User: The target is the PEGA domain-containing protein of Geothermobacter hydrogeniphilus, or possibly one domain of it.

Target sequence: MLVLLLFVAGCGGYYSGTTQKQTVSALQFVGNVDNARVVVDGAEPFSIASIQNYEIAPGKHSIKIYRGDRLLVNRVVFLGNHQTTEVRVP

Starting nanobody, numbered sequentially: QVQLVESGGGLVQAGGSLRLSCAASGITIAEFSLAWYRQDPGKQRALVARISILGDTTYDDSVKGRFTISRDNAKNTVHLQMNSLKPEDTAVYYCNAYNPNTNEDYWGQGTQVTVSS

Backbone model:
Amino acid sequence: MLVLLLFVAGCGGYYSGTTQKQTVSALQFVGNVDNARVVVDGAEPFSIASIQNYEIAPGKHSIKIYRGDRLLVNRVVFLGNHQTTEVRVP
Amino acid sequence: QVQLVESGGGLVQAGGSLRLSCAASGITIAEFSLAWYRQDPGKQRALVARISILGDTTYDDSVKGRFTISRDNAKNTVHLQMNSLKPEDTAVYYCNAYNPNTNEDYWGQGTQVTVSS
């Protein structure tokens, strides 16, 4: 009888109470990070020096990177589940 | 068709406050450096306050601590809160939007601010 495998998986400490994490993707900023700030989807700017691996939901995203008011990068990226995409800063 | 439309000017007593607003259409201000200029009769326009694309502010020395520039990219507006007004603040105030990446440069028609003693 093929019953034992289901019971072992369902007992006690086998269910640690872990909440299933939502699917995430990431942007990884590389290159000349000095005095560069990023705007993702029109949100608040952030310094690249403070965040080098930016977790973000899968899907379409607008990425703008500035040094002062000079626009260095203006990209639309499409991220799949668990995808990390590199964004080079000139 | 790009338009910048100022509002909120008028007559106010010295020591009073005004809030100038500038509503933009035909552009998204998120791509622009925004500023307020003043013009006195017979003079060239002078910078009063500027707010960069990323929100950094600069003020003329005569208005520091009294005036505050702000931007609301979601509403496509820029504001100038003018506190502790003095008769010497009397001028026509102009909204300006400048994109340093395209050199687009737009101006409103101005709003009169008059501060009586």
């Amino acid at each position: 009888m093929l019953v034992l495998l289901l019971f072992v998986a369902g007992c006690g400490g086998y269910y640690s109470g872990t909440t299933q994490k939502q699917t995430v993707s990431a942007l990884q900023f590389v290159g000349n990070v000095d005095n560069a700030r990023v705007v993702v989807d029109g949100a608040e700017p952030f310094s690249i020096a403070s965040i080098q691996n930016y977790e973000i939901a899968p899907g379409k995203h607008s990425i703008k990177i500035y040094r002062g008011d000079r626009l260095l990068v203006n990209r639309v990226v499409f991220l799949g589940n668990h995808q990390t995409t590199e964004v080079r800063v000139p | 068709q790009v338009q910048l439309v100022e509002s909120g000017g008028g007559l106010v007593q010295a020591g009073g406050s005004l809030r100038l607003s500038c509503a933009a259409s035909g552009i998204t201000i998120a791509e622009f450096s925004l500023a307020w200029y003043r013009q006195d009769p017979g003079k060239q326009r002078a910078l009063v306050a500027r707010i960069s694309i990323l929100g950094d502010t600069t003020y003329d020395d005569s208005v520091k601590g009294r005036f505050t520039i702000s931007r609301d990219n979601a509403k496509n507006t820029v504001h100038l809160q003018m506190n502790s007004l003095k008769p010497e603040d009397t001028a026509v105030y102009y909204c300006n939007a400048y994109n340093p990446n395209t050199n687009e440069d737009y101006w409103g028609q101005g709003t009169q601010v008059t501060v009586s003693s």

Reply: All structures and outcomes here are computed predictions, untested by experiment.

User: Would you expect N101S to help this binder engage the target?

Reply: No, it is predicted to hinder engagement. The binder's N101, in CDR3, hydrogen-bonds to the backbone of target D69 and L71 and rests against R70 and L71. Serine may be too short to do the same, and the mutant has no reliable placement. The starting design remains the reference.

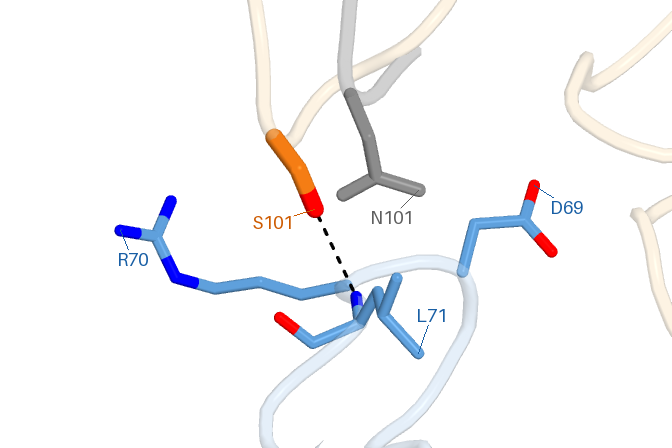
N101S beside target D69, R70 and L71, with the old side chain gray, the new one orange and target residues blue. Each close-up shows one of several predicted models, with close polar atoms joined by dashes; the text counts only contacts that most of the models share.

User: Tag the F32Y mutant with one of: better, worse, tie.

Reply: A predicted tie, roughly. Neither ring at this CDR1 position keeps a steady hold on the target. The binder's N101 stops packing against target L71, at no evident cost. The reference keeps F32.

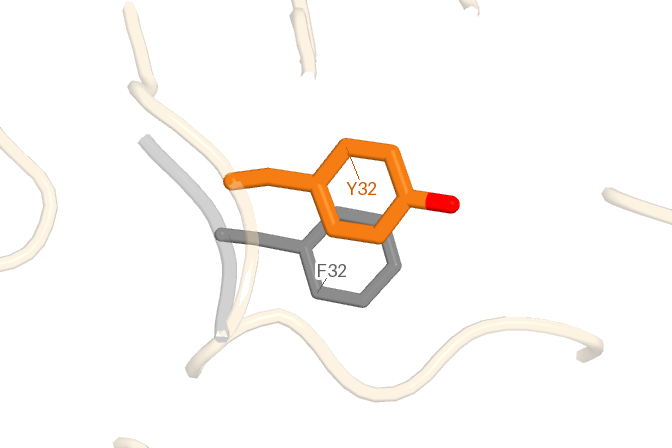
F32Y, with no target residue near enough to draw.

User: Is N101D expected to increase affinity for the target?

Reply: No, a large decrease is expected, with no dependable pose. Aspartate has asparagine's shape but cannot donate hydrogen bonds, and it brings negative charge near target D69. Together with serine, this suggests the site favors the reach and neutral amide of N101, which stays.

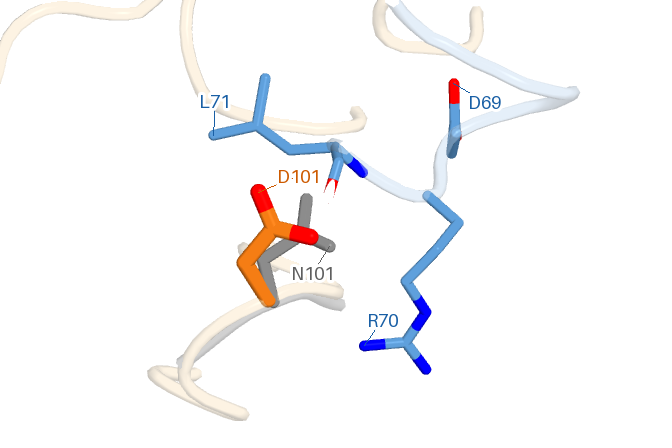
N101D overlaid on the reference pose, with target D69, R70 and L71.

User: Does T28D/S33R/I53V render the binder less effective?

Reply: No, it is predicted to be more effective, and becomes the reference. In CDR1, position 28 has no lasting contact either way, while R33 lies against target D69, which serine only grazed. Opposite charges may help there. In CDR2, V53 keeps isoleucine's packing with target Y66 and D69 and its backbone hydrogen bond to D69. The binder's P100 gains packing with target R70, while N101 loses its bond to D69. No single change can take the credit.

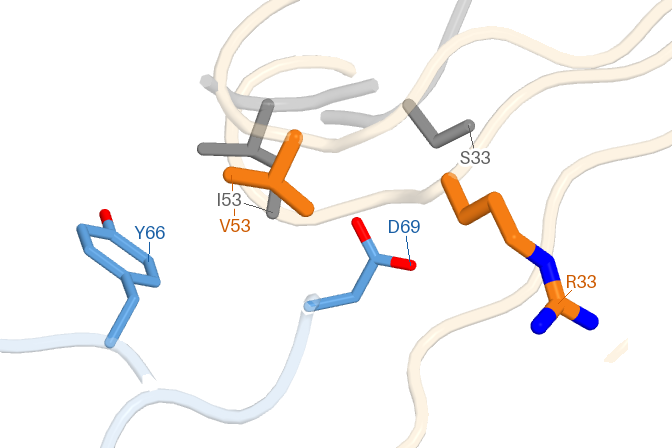
I53V and S33R with target Y66 and D69.

User: Would you expect V53T to help engagement?

Reply: No, it should hinder it severely, and no convincing pose is predicted. Threonine replaces one of valine's methyls with a hydroxyl. Since isoleucine and valine both sit against target Y66, the likely problem is polarity at a nonpolar contact. V53 stays.

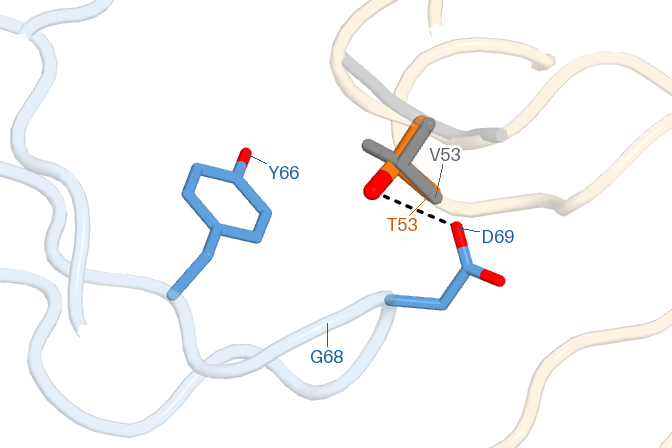
V53T with target Y66, G68 and D69.

User: How would you tag S52A: better, worse or tie?

Reply: Better, by prediction. Both residues at this CDR2 position only brush target D69, so the contacts don't explain the gain. A52 joins the reference.

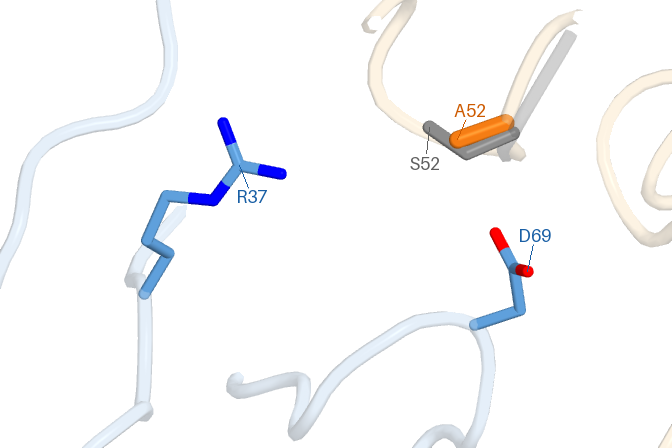
S52A with target R37 and D69.

User: Is D56N expected to raise affinity?

Reply: No, a steep drop is expected. The binder's D56, in CDR2, forms a salt bridge with target R37. Asparagine is similar in size but neutral, and holds no steady contact, which points to the charge as what matters. D56 stays.

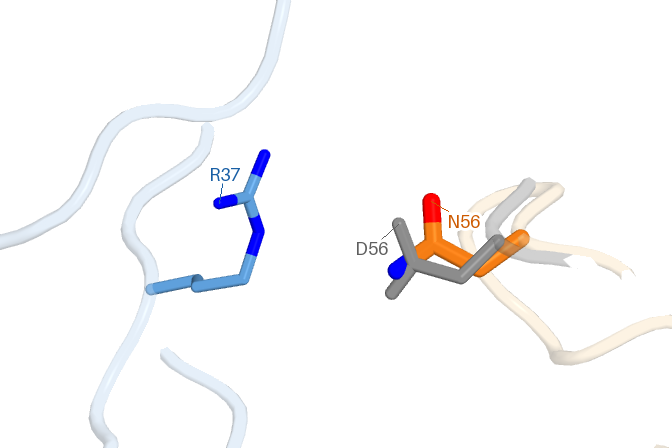
D56N with target R37.

User: Does P100F make the binder less effective?

Reply: Yes, it is predicted to be less effective. In CDR3, P100 nestles against target D69 and R70, and its backbone hydrogen-bonds to R70. Phenylalanine keeps that bond and the D69 contact but loses the R70 packing, perhaps because its ring is too bulky. The reference is unchanged.

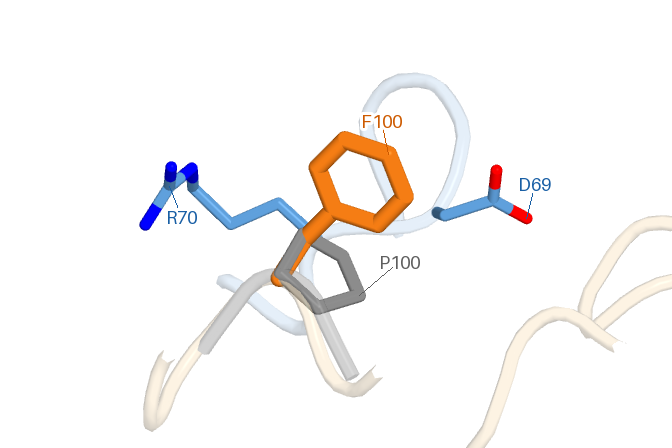
P100F with target D69 and R70.

User: Would you expect L54M to help the binder engage?

Reply: No, it is predicted to hinder engagement badly. In CDR2, L54 fits against target R37, P45 and Y66, whereas the mutant has no trustworthy pose. Methionine is also hydrophobic, but being unbranched and flexible, it may fill that patch less well. L54 stays.

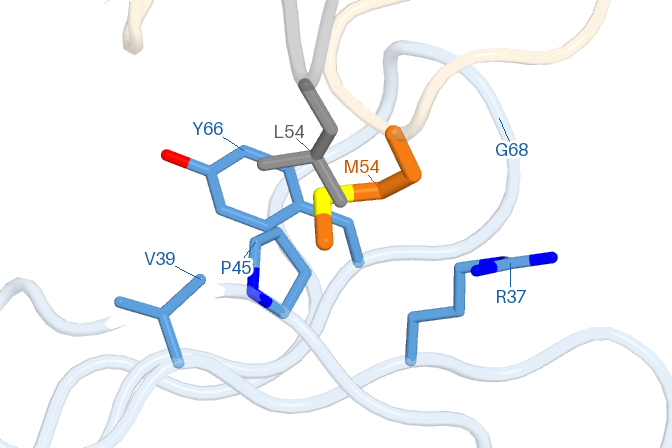
L54M with target R37, V39, P45, Y66 and G68.

User: Better, worse or tie for D56Q?

Reply: Far worse, in the prediction. Glutamine reaches farther than aspartate, yet the salt bridge to target R37 goes and nothing stable replaces it. As with asparagine, a neutral amide seems no substitute for the charge. D56 stays.

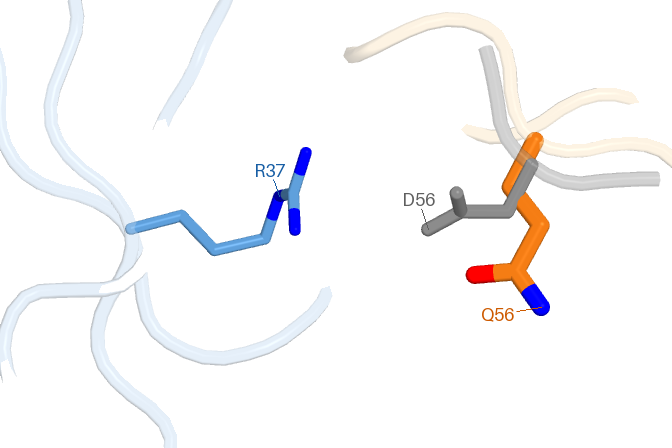
D56Q with target R37.

User: Is P100A expected to increase affinity?

Reply: Yes, an increase is expected, and A100 enters the reference. Alanine preserves the packing with target D69 and R70 and the backbone hydrogen bond to R70, so the contacts alone don't show why. A small side chain without proline's backbone constraint may let the loop settle more comfortably.

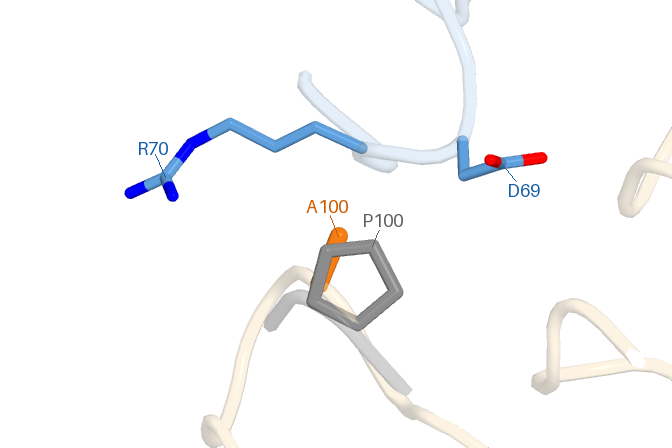
P100A with target D69 and R70.

User: Does A52S/N99D/T102Y render the binder less effective?

Reply: Yes, the prediction is less effective. S52 skims target R37 as well as D69, and CDR3 positions 99 and 102 have no steady contact before or after. The binder's A100 loses its backbone hydrogen bond to target R70. That loss and the undoing of S52A may both contribute, but their shares are unknown. None of these changes is kept.

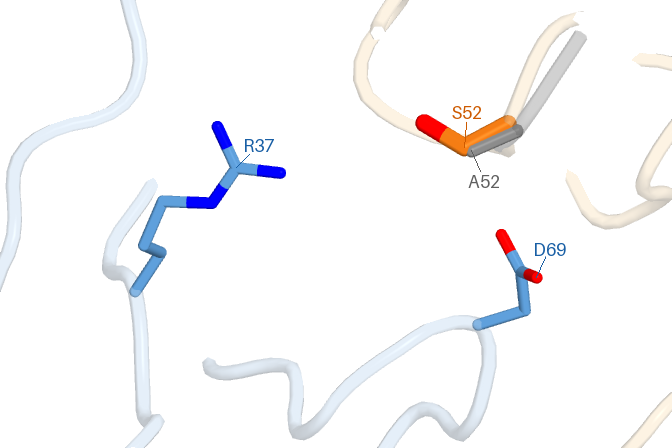
A52S with target R37 and D69.

User: Would you expect L54F to help engagement?

Reply: No, it should hinder it greatly, with no credible placement predicted. The patch formed by target R37, P45 and Y66 may not accommodate a rigid ring. As with methionine, hydrophobicity alone seems insufficient, and L54 stays.

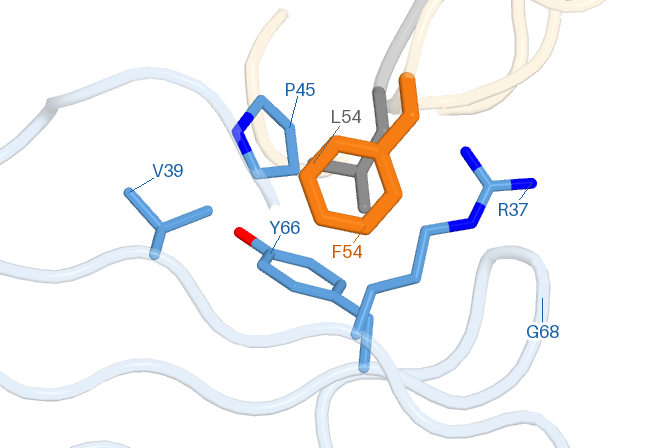
L54F with target R37, V39, P45, Y66 and G68.

User: Tag R33Y as better, worse or tie.

Reply: Much worse, as modelled. Tyrosine still lies against target D69 but lacks arginine's positive charge, and the binder's A100 loses its packing with target R70. Charge complementarity plausibly matters here, although no salt bridge is predicted for R33. The reference keeps arginine.

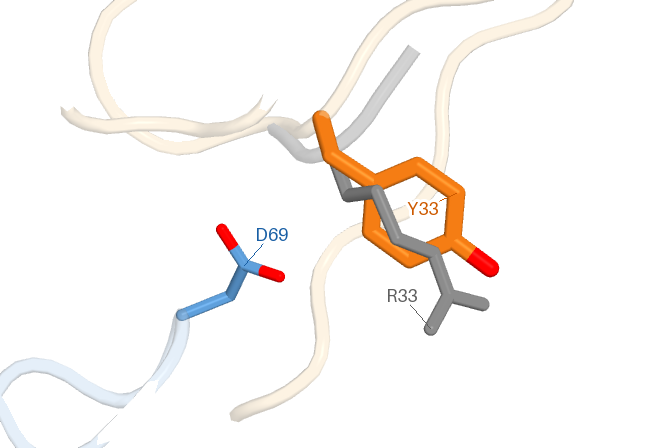
R33Y with target D69.

User: Is R33Y/D56K/A100D expected to increase affinity?

Reply: No, a large decrease is expected, and the pose is uncertain. R33Y is already costly alone. D56K puts a positive charge where the salt bridge to target R37 was, and A100D puts a negative one by target D69. Any of these could contribute, and the reference stands.

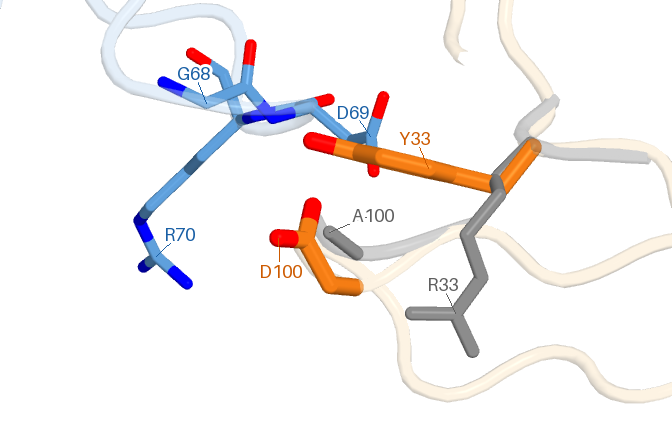
A100D and R33Y overlaid on the reference pose, with target G68, D69 and R70.

User: Does D56G/A100N/N101S make the binder less effective?

Reply: Yes, far less effective by prediction, with no reliable pose. Glycine removes the partner of target R37, and serine removes the amide beside target L71, a change unfavorable alone in the starting design. Asparagine adds polar bulk near target D69 and R70, but its own effect can't be separated. Nothing carries forward.

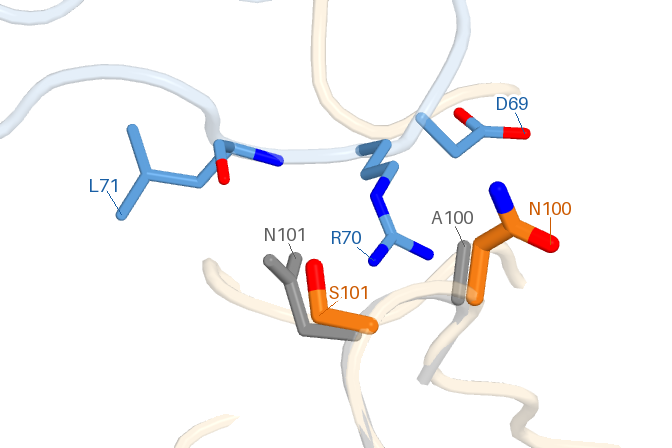
A100N and N101S overlaid on the reference pose, with target D69, R70 and L71.

User: Would you expect V53I/A100G/N103G to help engagement?

Reply: No, it is predicted to hinder it. I53 makes the same contacts with target Y66 and D69 as valine, and CDR3 position 103 has no steady contact either way. G100 only grazes target D69 and R70, without alanine's packing or backbone bond. That makes it the likeliest cause, though it isn't isolated. The reference holds.

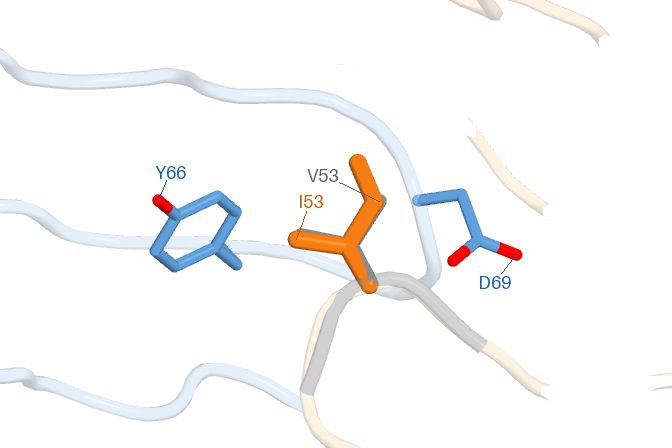
V53I with target Y66 and D69.

User: Which tag fits A52L/D56S/A100G: better, worse or tie?

Reply: Far worse is the prediction, with no dependable placement. Serine gives up the salt bridge to target R37, and glycine gives up the methyl against target D69 and R70. Leucine may also crowd a spot where alanine just brushes D69. The effects can't be disentangled, and none of the changes is kept.

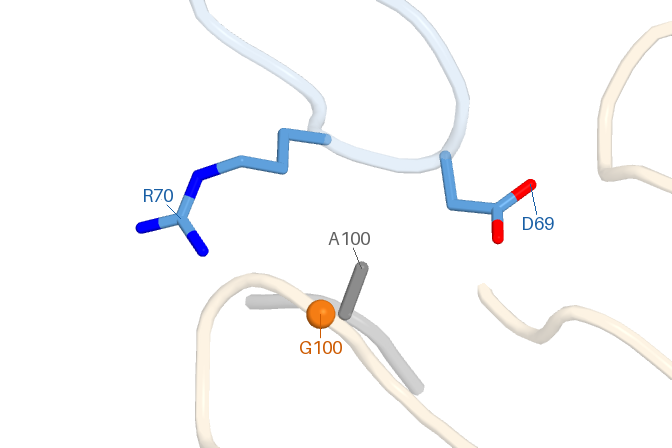
A100G with target D69 and R70.

User: With A100 now in the reference, is L54M expected to increase affinity?

Reply: No, a large decrease is again expected. This time methionine has a pose, touching target R37, P45 and Y66 as leucine does and also reaching V39. The contacts don't explain the drop, though fixing a flexible side chain in place may carry a cost. Touching more of the target need not improve a design, and L54 stays.

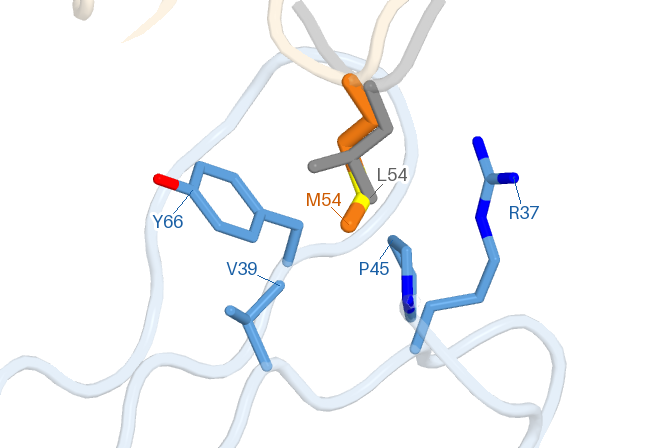
L54M with target R37, V39, P45 and Y66.

User: Which design is best overall, and what does this target want from a binder?

Reply: The best carries T28D/S33R/S52A/I53V/P100A. It is predicted to be far better than the start, with a confidently modelled interface.

Its sequence: QVQLVESGGGLVQAGGSLRLSCAASGIDIAEFRLAWYRQDPGKQRALVARIAVLGDTTYDDSVKGRFTISRDNAKNTVHLQMNSLKPEDTAVYYCNAYNANTNEDYWGQGTQVTVSS

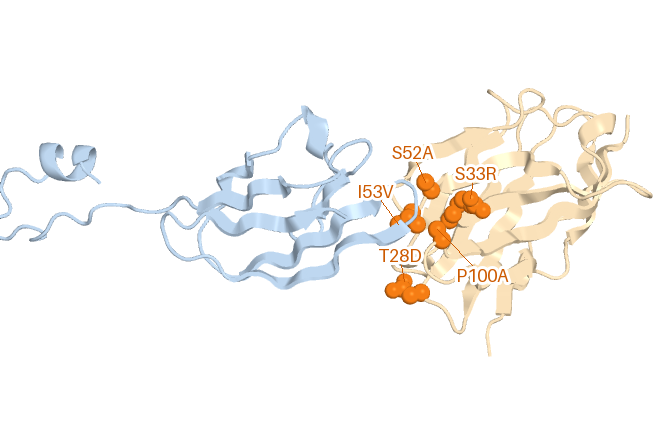
The final complex, with the target pale blue, the binder pale orange and side chains that differ from the start as orange spheres.

The predictions favor a binder that grips the target's strand residues R37, Y66, R70 and L71 and loop residues P45 and D69. In the binder's CDR2, they favor a negative charge at 56 to pair with target R37, leucine at 54 against R37, P45 and Y66, and a branched nonpolar residue such as valine at 53 against Y66 and D69. Alanine is preferred to serine at 52, for reasons that remain unclear.

In CDR1, they favor arginine at 33 beside target D69, while D28 has no demonstrated role. In CDR3, they favor alanine at 100, small but still able to pack against target D69 and R70, and asparagine at 101, whose amide reaches the backbone of target L71.

They argue against removing the charge at binder position 56, adding a hydroxyl at 53, placing aromatic rings at 33, 54 or 100, or putting serine or aspartate at 101. Glycine at 100 is suspect too. Even swaps that look conservative, such as L54M, D56N and V53T, are predicted to cost a great deal.